User: This site is chemically mixed: oily patches lie beside acidic side chains, with loop backbone exposed at one edge. How can an antibody cover the oil without leaving charges unpaired? The target is the BRCT domain of DNA ligase from Idiomarina loihiensis, an enzyme that seals breaks in DNA.
Target: VQSDRLSGNTYVITGTLSTMTRDEAKSALEALGAKVASSVSKKTTALVAGENAGSKLTKAQSLGLDILDENALAELLSD
Starting antibody, VH and VL: VH: QVQLQESGPGLVAPSQSLSITCTVSGFDVFFHFMNWVRQPPGKGLEWLGMIFLGGFTRYNSALKSRLSISKDNSKSQVFLKMNSLHTDDTARYYCAREKALGLKYWGQGTTLTVSS VL: DIVLTQSPASLSASVGETVTITCRASGNINSYLAWYQQKQGKSPQLLVYSASKLADGVPSRFSGSGSGTQYSLKINSLQPEDFGSYYCQHLKRGSRTFGGGTKLEIK

This is the structural model for those sequences.
């Protein structure tokens, strides 16, 4: 079963999440209809940034993309 | 609105298996993180495990060899199974829906007694 | 696994007093901590999530604070309906264990 609540949205996950694994976060976002990509682009809706986010954070900032910390991710996933 | 109701066998013998069903309404169980928690009489809360939106499961490390959590979205149900019951498993069993990293919605719980 | 130690285990207080319950984690839980109230015979109710955010409908006399490994729940101006048991829970990856609880009784 798949929702369309996040359909059309693309997320990139970077860094280390405290409350769930990357695969758990990816699976949750995809269940809501989102695409999870491996690289940041102008088409990225938001970057999900955990600890030690690295160069993907820098690129997302340079493109003016929304940055979601883990609390914001939890809110997004909670409807 | 959001409602959760647990149902189970009430009384079981040691070494048997437990199956408890959480029936929900007011939301689609597929799209939410669901948790199981138990409370022995006069004791504190013990987290048993969860099923993520997206299907991953996670269990209390001390109990995981005996636990299984699953869901059936078409029936609006979440299931807890526990094998090899002991009298120490006597407790009130709750299902709970997580919201924003907190267990916001709880059922009223169902009591399991494990007695010979 | 991260262990939560709540203190005190029990506490007696009068209506109108301010009380503080603490929860210490054996490792950093990055403020992923919730507090619950449970009145006798009832299901637990969420009070605080993310260490300091008050759940909807919870009176403002409740507040959570802390970071890292040290967290507190404060109840200002204790009311008769506040007596019961209180539990902390961490929501870190892995297990999502509860503290041992604090029983708050009327003096």
């Amino acid at each position: 079963v798949q929702s369309d609540r996040l359909s059309g949205n693309t997320y990139v996950i970077t860094g280390t999440l405290s409350t769930m694994t990357r695969d758990e976060a990816k699976s949750a976002l995809e269940a809501l209809g989102a695409k999870v990509a491996s690289s940041v682009s102008k088409k990225t809706t938001a970057l999900v940034a955990g600890e030690n986010a690295g160069s993907k954070l820098t690129k997302a900032q340079s493109l003016g993309l929304d940055i979601l910390d883990e609390n914001a991710l939890a809110e997004l996933l909670s409807d | 609105q959001v409602q959760l109701q647990e149902s189970g066998p009430g009384l079981v013998a040691p070494s048997q298996s437990l199956s408890i069903t959480c029936t929900v309404s007011g939301f689609d169980v597929f799209f939410h993180f669901m948790n199981w928690v138990r409370q022995p009489p006069g004791k504190g809360l013990e987290w048993l495990g969860m099923i993520f939106l997206g299907g991953f499961t996670r269990y209390n490390s001390a109990l995981k060899s005996r636990l299984s959590i699953s869901k059936d979205n078409s029936k609006s149900q979440v299931f807890l199974k526990m094998n090899s019951l002991h009298t120490d498993d006597t407790a009130r069993y709750y299902c709970a829906r997580e919201k924003a990293l907190g267990l916001k919605y709880w059922g009223q719980g169902t009591t399991l007694t494990v007695s010979s | 696994d991260i262990v939560l130690t709540q203190s005190p285990a029990s506490l007696s207080a009068s209506v109108g007093e301010t009380v503080t319950i603490t929860c210490r984690a054996s490792g950093n839980i990055n403020s992923y901590l919730a507090w619950y109230q449970q009145k006798q015979g009832k299901s637990p109710q969420l009070l605080v999530y993310s260490a300091s955010k008050l759940a909807d409908g919870v009176p403002s006399r409740f507040s959570g604070s802390g970071s890292g490994t040290q967290y507190s729940l404060k109840i200002n101006s204790l009311q008769p309906e506040d007596f019961g048991s209180y539990y902390c829970q961490h929501l870190k990856r892995g297990s999502r264990t509860f503290g041992g609880g604090t029983k708050l009784e009327i003096k």

Reply: Structures and outcomes alike are computed here, with a model's interface score standing in for any binding measurement. Residues are numbered sequentially along each chain. In the starting model, VH Phe52, Leu53 and Phe56 cover a target helix around Glu24, Ala28 and Leu32, and VH Arg58 forms a salt bridge with Glu24. VL Arg93 holds the target loop from Leu17 to Met20.

User: First come two mutations together, VH A100R in CDR-H3 and VL Y32F in CDR-L1. Ala100 makes a backbone hydrogen bond to the target's Ser78; Tyr32 packs on Ser18, Thr19 and Glu70. Claim: this design binds better than the start. Agree or disagree?

Reply: Agree; it is predicted to bind better and becomes the incumbent. Arg100 keeps the backbone bond and adds packing on the target's Glu75, where its positive charge probably helps. Phe32 keeps Tyr32's contacts. The two mutations aren't separated, so neither can claim the gain.

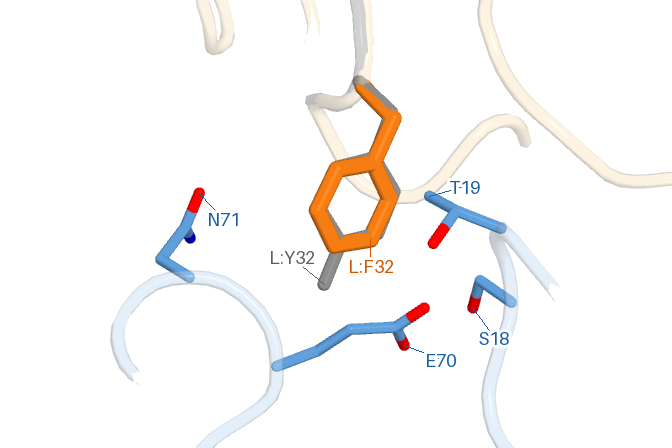
VL Y32F beside the target's Ser18, Thr19, Glu70 and Asn71, with the old side chain gray, the new one orange and target residues blue. The close-ups each come from a single predicted structure, whose polar contacts are dashed; the discussion ignores those that don't recur across predictions.

User: Next, VH L53I in CDR-H2. Leu53 packs on the target's Ala28 and Leu32. Does the mutation damage binding?

Reply: It doesn't; predicted binding improves, and this design is the new incumbent. Ile53 keeps both contacts and reaches Leu77 as well, although VL Arg93 loses its packing on Thr19. The likely benefit is a branched, oily side chain touching more of an oily patch.

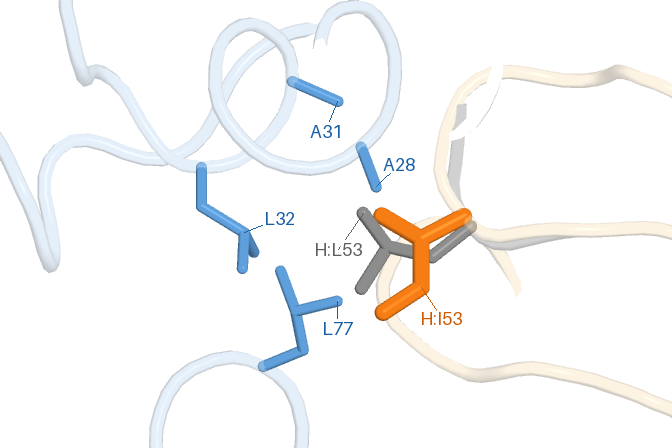
VH L53I beside the target's Ala28, Ala31, Leu32 and Leu77.

User: Now four at once: VH F33A and F52W, VL F32H and K92H. Phe33 packs on the target's Met20 and Leu77, Phe52 on Met20 and Glu24, Phe32 on Ser18, Thr19 and Glu70, and Lys92 on Ser18. Is this design worse than the incumbent?

Reply: Yes, much worse by prediction, so the incumbent stays. The model can't place any of the four new side chains reliably, so there are no new contacts to interpret. Nor can the blame be divided among them from this design alone.

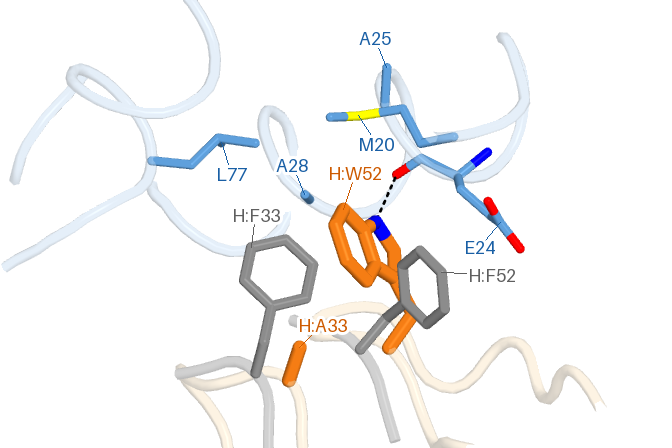
VH F52W and F33A beside the target's Met20, Glu24, Ala25, Ala28 and Leu77.

User: I'd like to know whether VL N30K, in CDR-L1, tends to improve or spoil binding. Asn30 hydrogen-bonds to the target's Ser18.

Reply: It seems to do neither: predicted binding is about equal, and the incumbent stays. Lys30 gives up Ser18 for a salt bridge with the target's Glu51. One favorable polar contact may simply be replacing another.

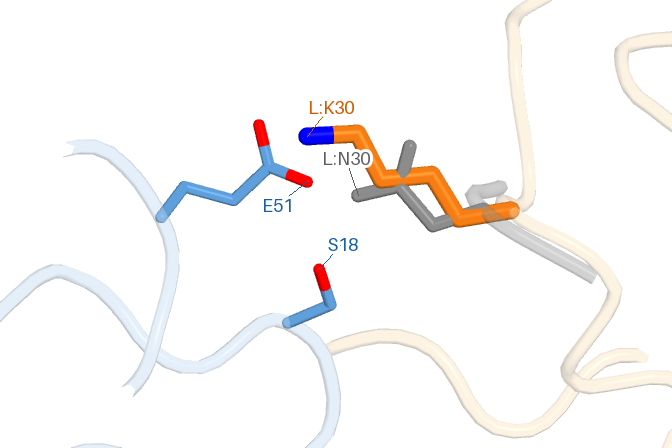
VL N30K beside the target's Ser18 and Glu51.

User: What does VL K92L, in CDR-L3, do to the strength of the complex? Lys92 packs on the target's Ser18.

Reply: Nothing notable is predicted, and the incumbent is unchanged. Leu92 still packs on Ser18. Since Lys92 has no charge partner in the model, losing its charge probably costs little.

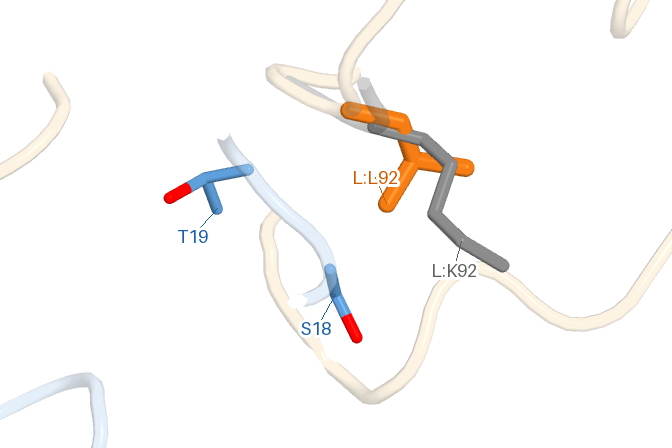
VL K92L beside the target's Ser18 and Thr19.

User: How would binding shift with VL R96F, also in CDR-L3? In the incumbent, Arg96 only grazes the target's Thr19.

Reply: It probably wouldn't shift; the prediction is a near tie, and the incumbent stays. Phe96 also just grazes Thr19. A side chain at the margin of the interface likely has little to lose.

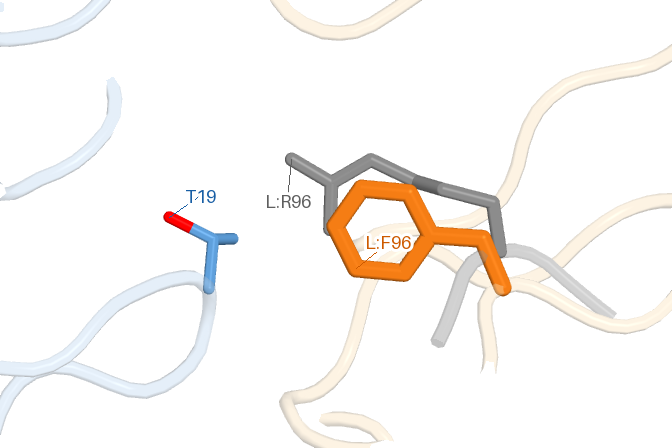
VL R96F beside the target's Thr19.

User: Claim: VH R100P, in CDR-H3, beats the incumbent. Arg100 now packs on and forms a salt bridge with the target's Glu75, and its backbone bonds to Ser78. Agree or disagree?

Reply: Disagree; it is predicted to bind worse, so the incumbent holds. Pro100 packs on the target's Ala74 and Glu75, but both the salt bridge and the backbone bond disappear. Proline has no charge to offer Glu75, which probably matters.

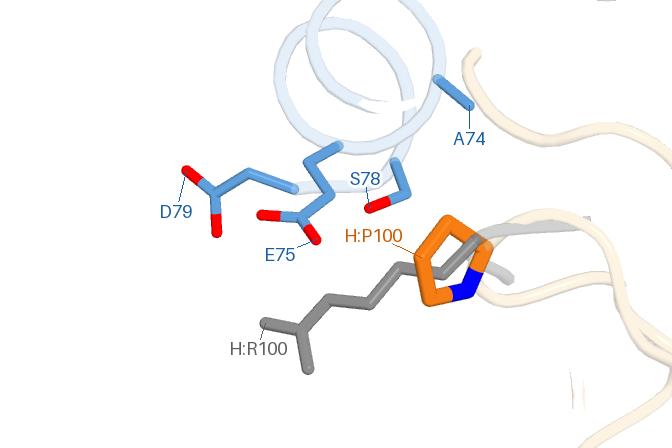
VH R100P beside the target's Ala74, Glu75, Ser78 and Asp79.

User: Try VH R100L with VL N30Y. Arg100 has the contacts just described, and Asn30 hydrogen-bonds to the target's Ser18. Is binding damaged?

Reply: It is, by prediction, and the incumbent remains. Leu100 keeps the backbone bond to Ser78 and packs on Glu75, but cannot form the salt bridge. Tyr30 merely skims Ser18. Lost polar pairing is a plausible cause, though the two mutations' shares are unknown.

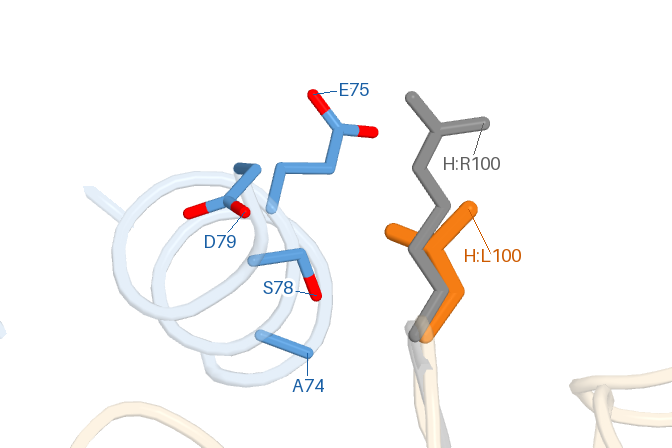
VH R100L beside the target's Ala74, Glu75, Ser78 and Asp79.

User: Here is VH F52W alone, in CDR-H2. Phe52 packs on the target's Met20 and Glu24. Is it worse than the incumbent?

Reply: Yes, far worse by prediction; the incumbent stays. Trp52 again has no reliable placement. Its extra bulk may not fit, and this one mutation is enough for a large predicted loss, which makes it a strong suspect in the earlier four-mutation design.

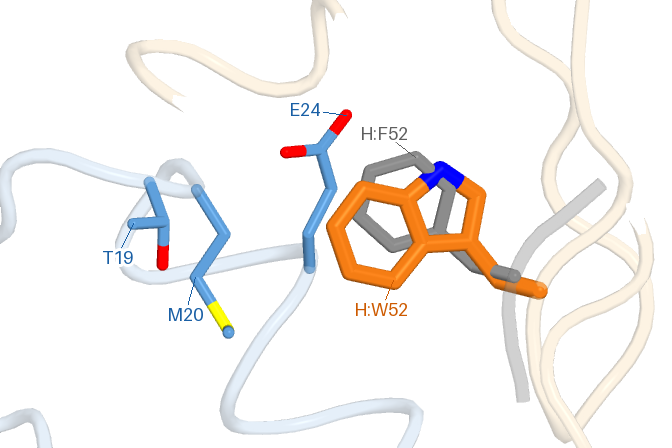
VH F52W beside the target's Thr19, Met20 and Glu24.

User: Does VH F33I, in CDR-H1, tend to improve or spoil binding? Phe33 packs on the target's Met20 and Leu77.

Reply: It tends to spoil it: the prediction is worse, and the incumbent is kept. Ile33 holds no steady contact with the target. Being oily is apparently not enough here; the smaller, non-aromatic side chain probably covers too little.

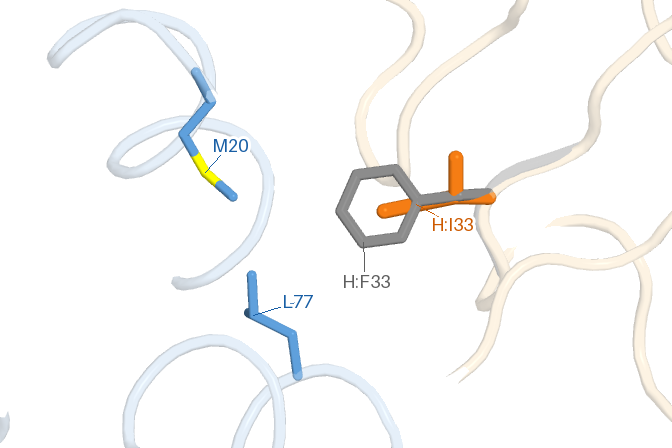
VH F33I beside the target's Met20 and Leu77.

User: Back to CDR-H2, what does VH F52H do? Phe52 still packs on the target's Met20 and Glu24.

Reply: It weakens the predicted complex, so the incumbent stays. His52 hydrogen-bonds to the backbone of Glu24 and packs on Glu24 and Ala28, but leaves Met20. Neighboring VH Ile53 also loses Leu32 and Leu77. The new polar contact probably doesn't repay the lost oily ones.

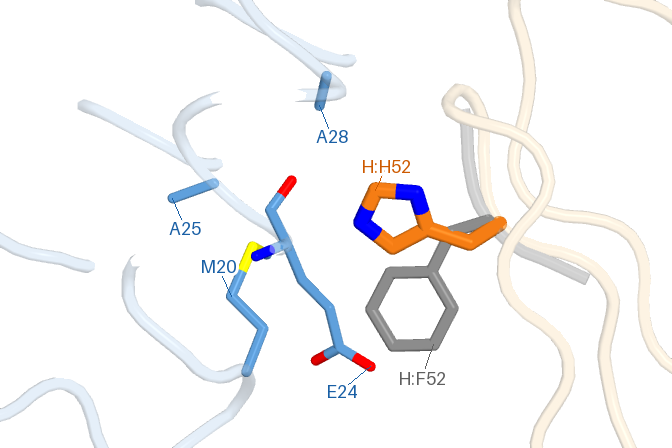
VH F52H beside the target's Met20, Glu24, Ala25 and Ala28.

User: How would binding shift with VH I53T plus VL S50W, in CDR-L2? Ile53 packs on the target's Ala28, Leu32 and Leu77; Ser50 hydrogen-bonds to Asn71.

Reply: It would likely weaken a great deal, so the incumbent holds. Thr53 touches only Ala28, while Trp50 packs on Asn71 without the hydrogen bond. Smaller, more polar Thr53 suits the oily patch poorly, but Trp50 may share the blame.

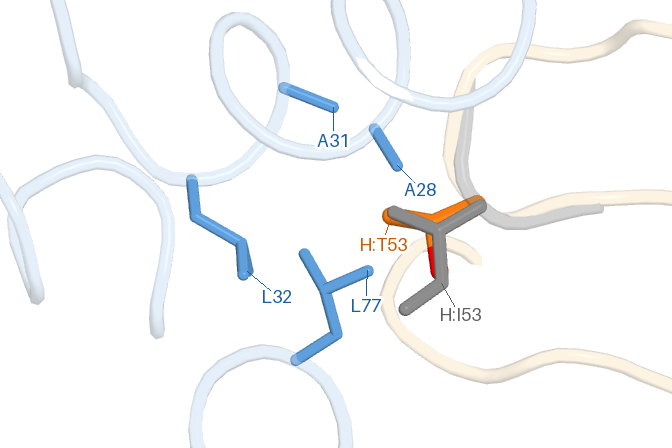
VH I53T beside the target's Ala28, Ala31, Leu32 and Leu77.

User: Claim: VL F32W outdoes the incumbent. Phe32 packs on the target's Ser18, Thr19 and Glu70. Agree or disagree?

Reply: Disagree; predicted binding is much worse, and the incumbent stays. Yet Trp32 keeps all three contacts and adds Asn71, so the contacts don't explain the drop. Strain from the larger ring system is possible, but unproven.

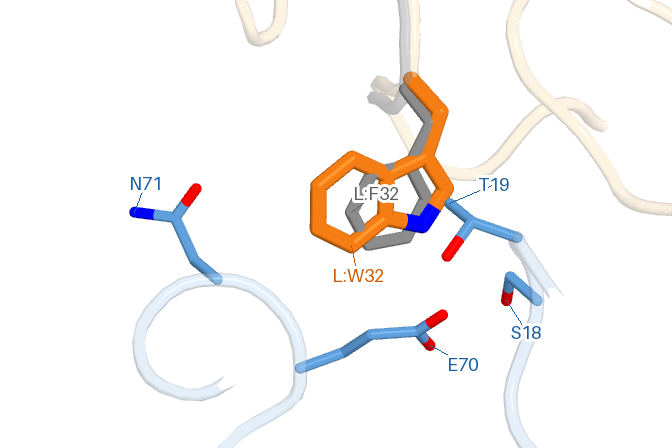
VL F32W beside the target's Ser18, Thr19, Glu70 and Asn71.

User: Four more together: VH F31S, F52N and R100W, with VL L91F. Phe31 packs on the target's Val1, Gln2, Ser3 and Leu32; Phe52 and Arg100 are as before; Leu91 grazes Ser18 and Thr19. Does this damage binding?

Reply: It does, severely by prediction, and the incumbent stands. Ser31 and Asn52 barely graze the target, Trp100 loses the salt bridge with Glu75, and Phe91 contacts no more than Leu91 did. Small polar side chains cover oil poorly, but the individual contributions can't be separated.

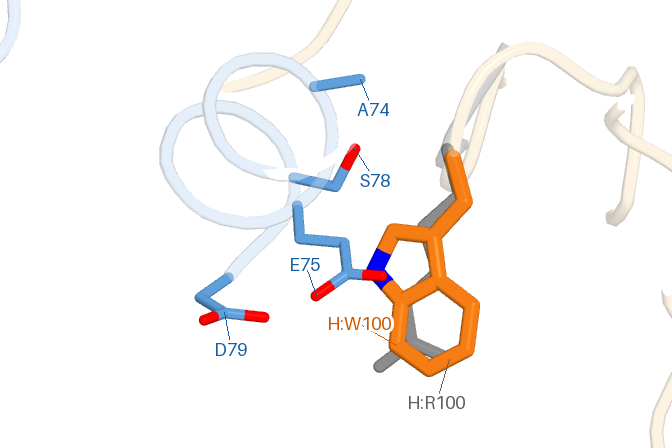
VH R100W beside the target's Ala74, Glu75, Ser78 and Asp79.

User: Is VH F33H with K99Y worse than the incumbent? Phe33 packs on the target's Met20 and Leu77, and Lys99, in CDR-H3, just brushes Ser78.

Reply: No, it is predicted to be about equivalent, so the incumbent stays. His33 only grazes Met20 and Leu77, and Arg100 loses its salt bridge with Glu75. Meanwhile Tyr99 packs on Ser78 and hydrogen-bonds to Asp79. Gains and losses may cancel.

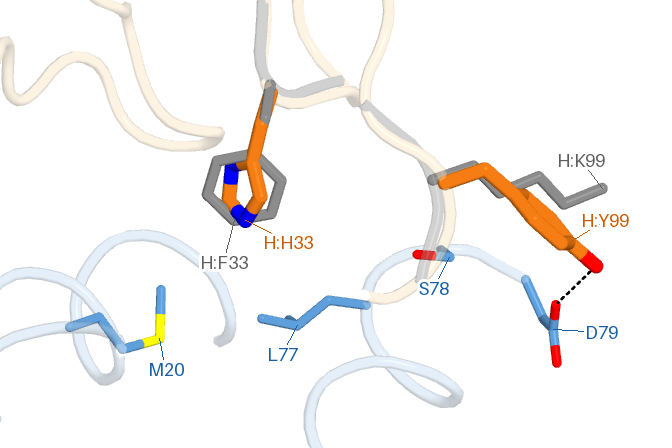
VH F33H and K99Y beside the target's Met20, Leu77, Ser78 and Asp79.

User: Would VL F32N with Y49I improve or spoil binding? Phe32 packs on the target's Ser18, Thr19 and Glu70; framework Tyr49 grazes Glu75.

Reply: It is predicted to spoil it badly, and the incumbent stays. Asn32 hydrogen-bonds to Ser18 and packs on Thr19, but VL Asn30 loses its own bond to Ser18, and Ile49 has no steady contact. Losing the aromatic ring at 32 is a likely factor, not an isolated one.

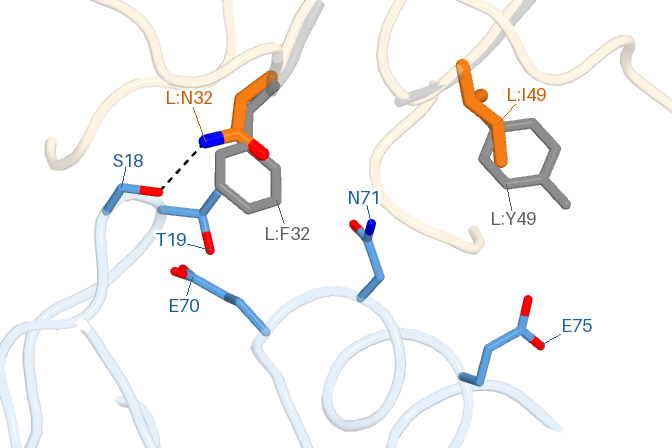
VL F32N and Y49I beside the target's Ser18, Thr19, Glu70, Asn71 and Glu75.

User: What do VH F31Q and E98Q with VL N30K and F32Y do to the complex? Phe31 packs on the target's Val1, Gln2, Ser3 and Leu32; Glu98 has no steady contact; Asn30 bonds to Ser18; Phe32 packs on Ser18, Thr19 and Glu70.

Reply: They strengthen it, by prediction, and this design becomes the incumbent. Gln31 keeps Ser3 and Leu32 and hydrogen-bonds to Arg5. Lys30 pairs with Glu51, Tyr32 adds a hydrogen bond to Glu70, and Gln98 grazes Ser78. Added polar pairing probably contributes. N30K alone was neutral, so it doesn't account for the gain by itself; the others aren't isolated.

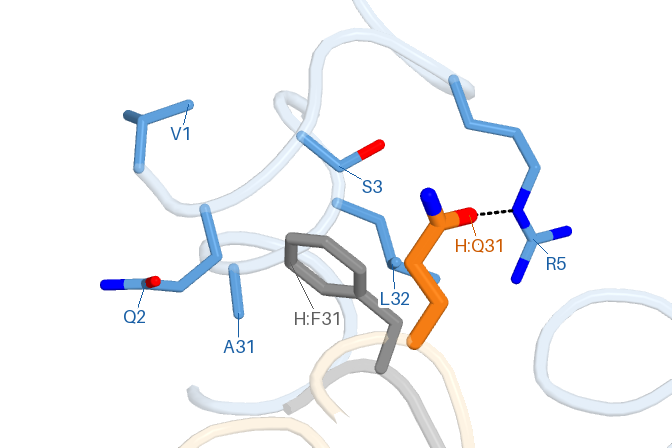
VH F31Q beside the target's Val1, Gln2, Ser3, Arg5, Ala31 and Leu32.

User: Finally, how would binding shift with VH G54E, in CDR-H2? Gly54 makes a backbone hydrogen bond to the target's Ser27.

Reply: It would likely weaken sharply, so the incumbent stays. Glu54 packs on Ser27 and Ala28 but loses the backbone bond, and neighboring Phe52, Ile53 and Phe56 each lose a contact. Added bulk and negative charge near the target's Asp23 and Glu24 probably fit badly.

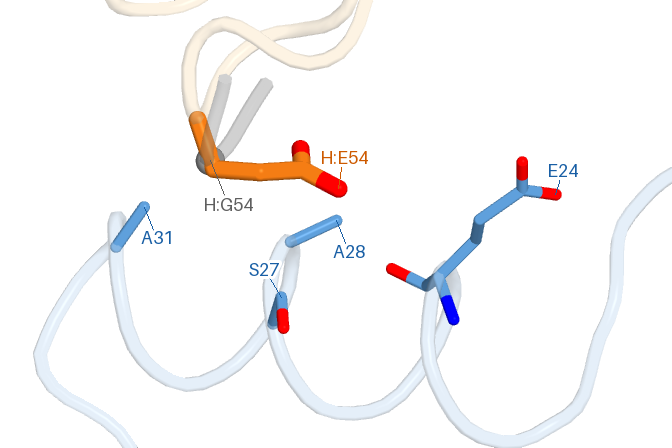
VH G54E beside the target's Glu24, Ser27, Ala28 and Ala31.

User: Which design is best overall, then?

Reply: The one with F31Q, E98Q, N30K and F32Y, built on the earlier A100R and L53I. It is predicted to be far better than the start, and VL Tyr32 is back to its original identity.
Final antibody, VH and VL: VH: QVQLQESGPGLVAPSQSLSITCTVSGFDVFQHFMNWVRQPPGKGLEWLGMIFIGGFTRYNSALKSRLSISKDNSKSQVFLKMNSLHTDDTARYYCARQKRLGLKYWGQGTTLTVSS VL: DIVLTQSPASLSASVGETVTITCRASGNIKSYLAWYQQKQGKSPQLLVYSASKLADGVPSRFSGSGSGTQYSLKINSLQPEDFGSYYCQHLKRGSRTFGGGTKLEIK

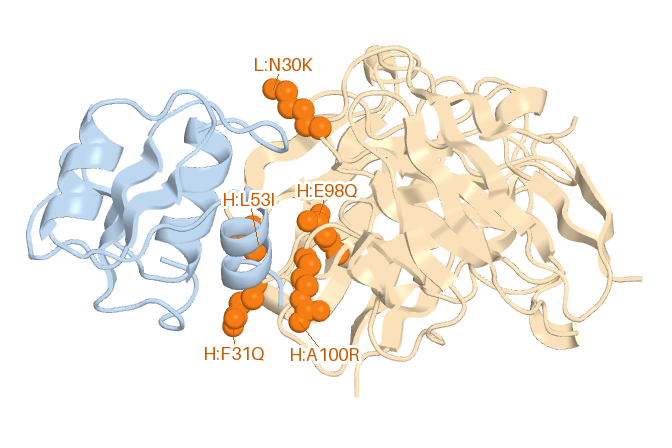
The whole final complex, with the target pale blue, the binder pale orange, and side chains that differ from the start shown as orange spheres.

User: So what does this target want from a binder?

Reply: The predictions favor an oily VH core with charges placed around it. At VH 52 they favor Phe: Trp and His each lose on their own. VH 53 favors Ile over Leu, against Ala28, Leu32 and Leu77. VH 33 favors Phe over Ile; His is tolerated alongside K99Y. VH 54 should stay Gly rather than Glu.

Around that core, the target's acids call for positive charge. Arg100 in VH pairs with Glu75 and Asp79 in the final model, and Pro there is predicted to be worse. VH Arg58 pairs with Glu24, and VL Arg93 grips the loop, though neither was varied. VL 30 accepts Asn or Lys.

VL 32 favors Phe or Tyr and not Trp; His and Asn appear only in losing combinations. VL 92 and 96 look tolerant, at least of Leu and Phe respectively. At VH 31, Gln belongs to a winning group and Ser to a losing one, so that preference stays tentative. Above all, avoid extra bulk at VH 52 and VL 32, and negative charge at VH 54.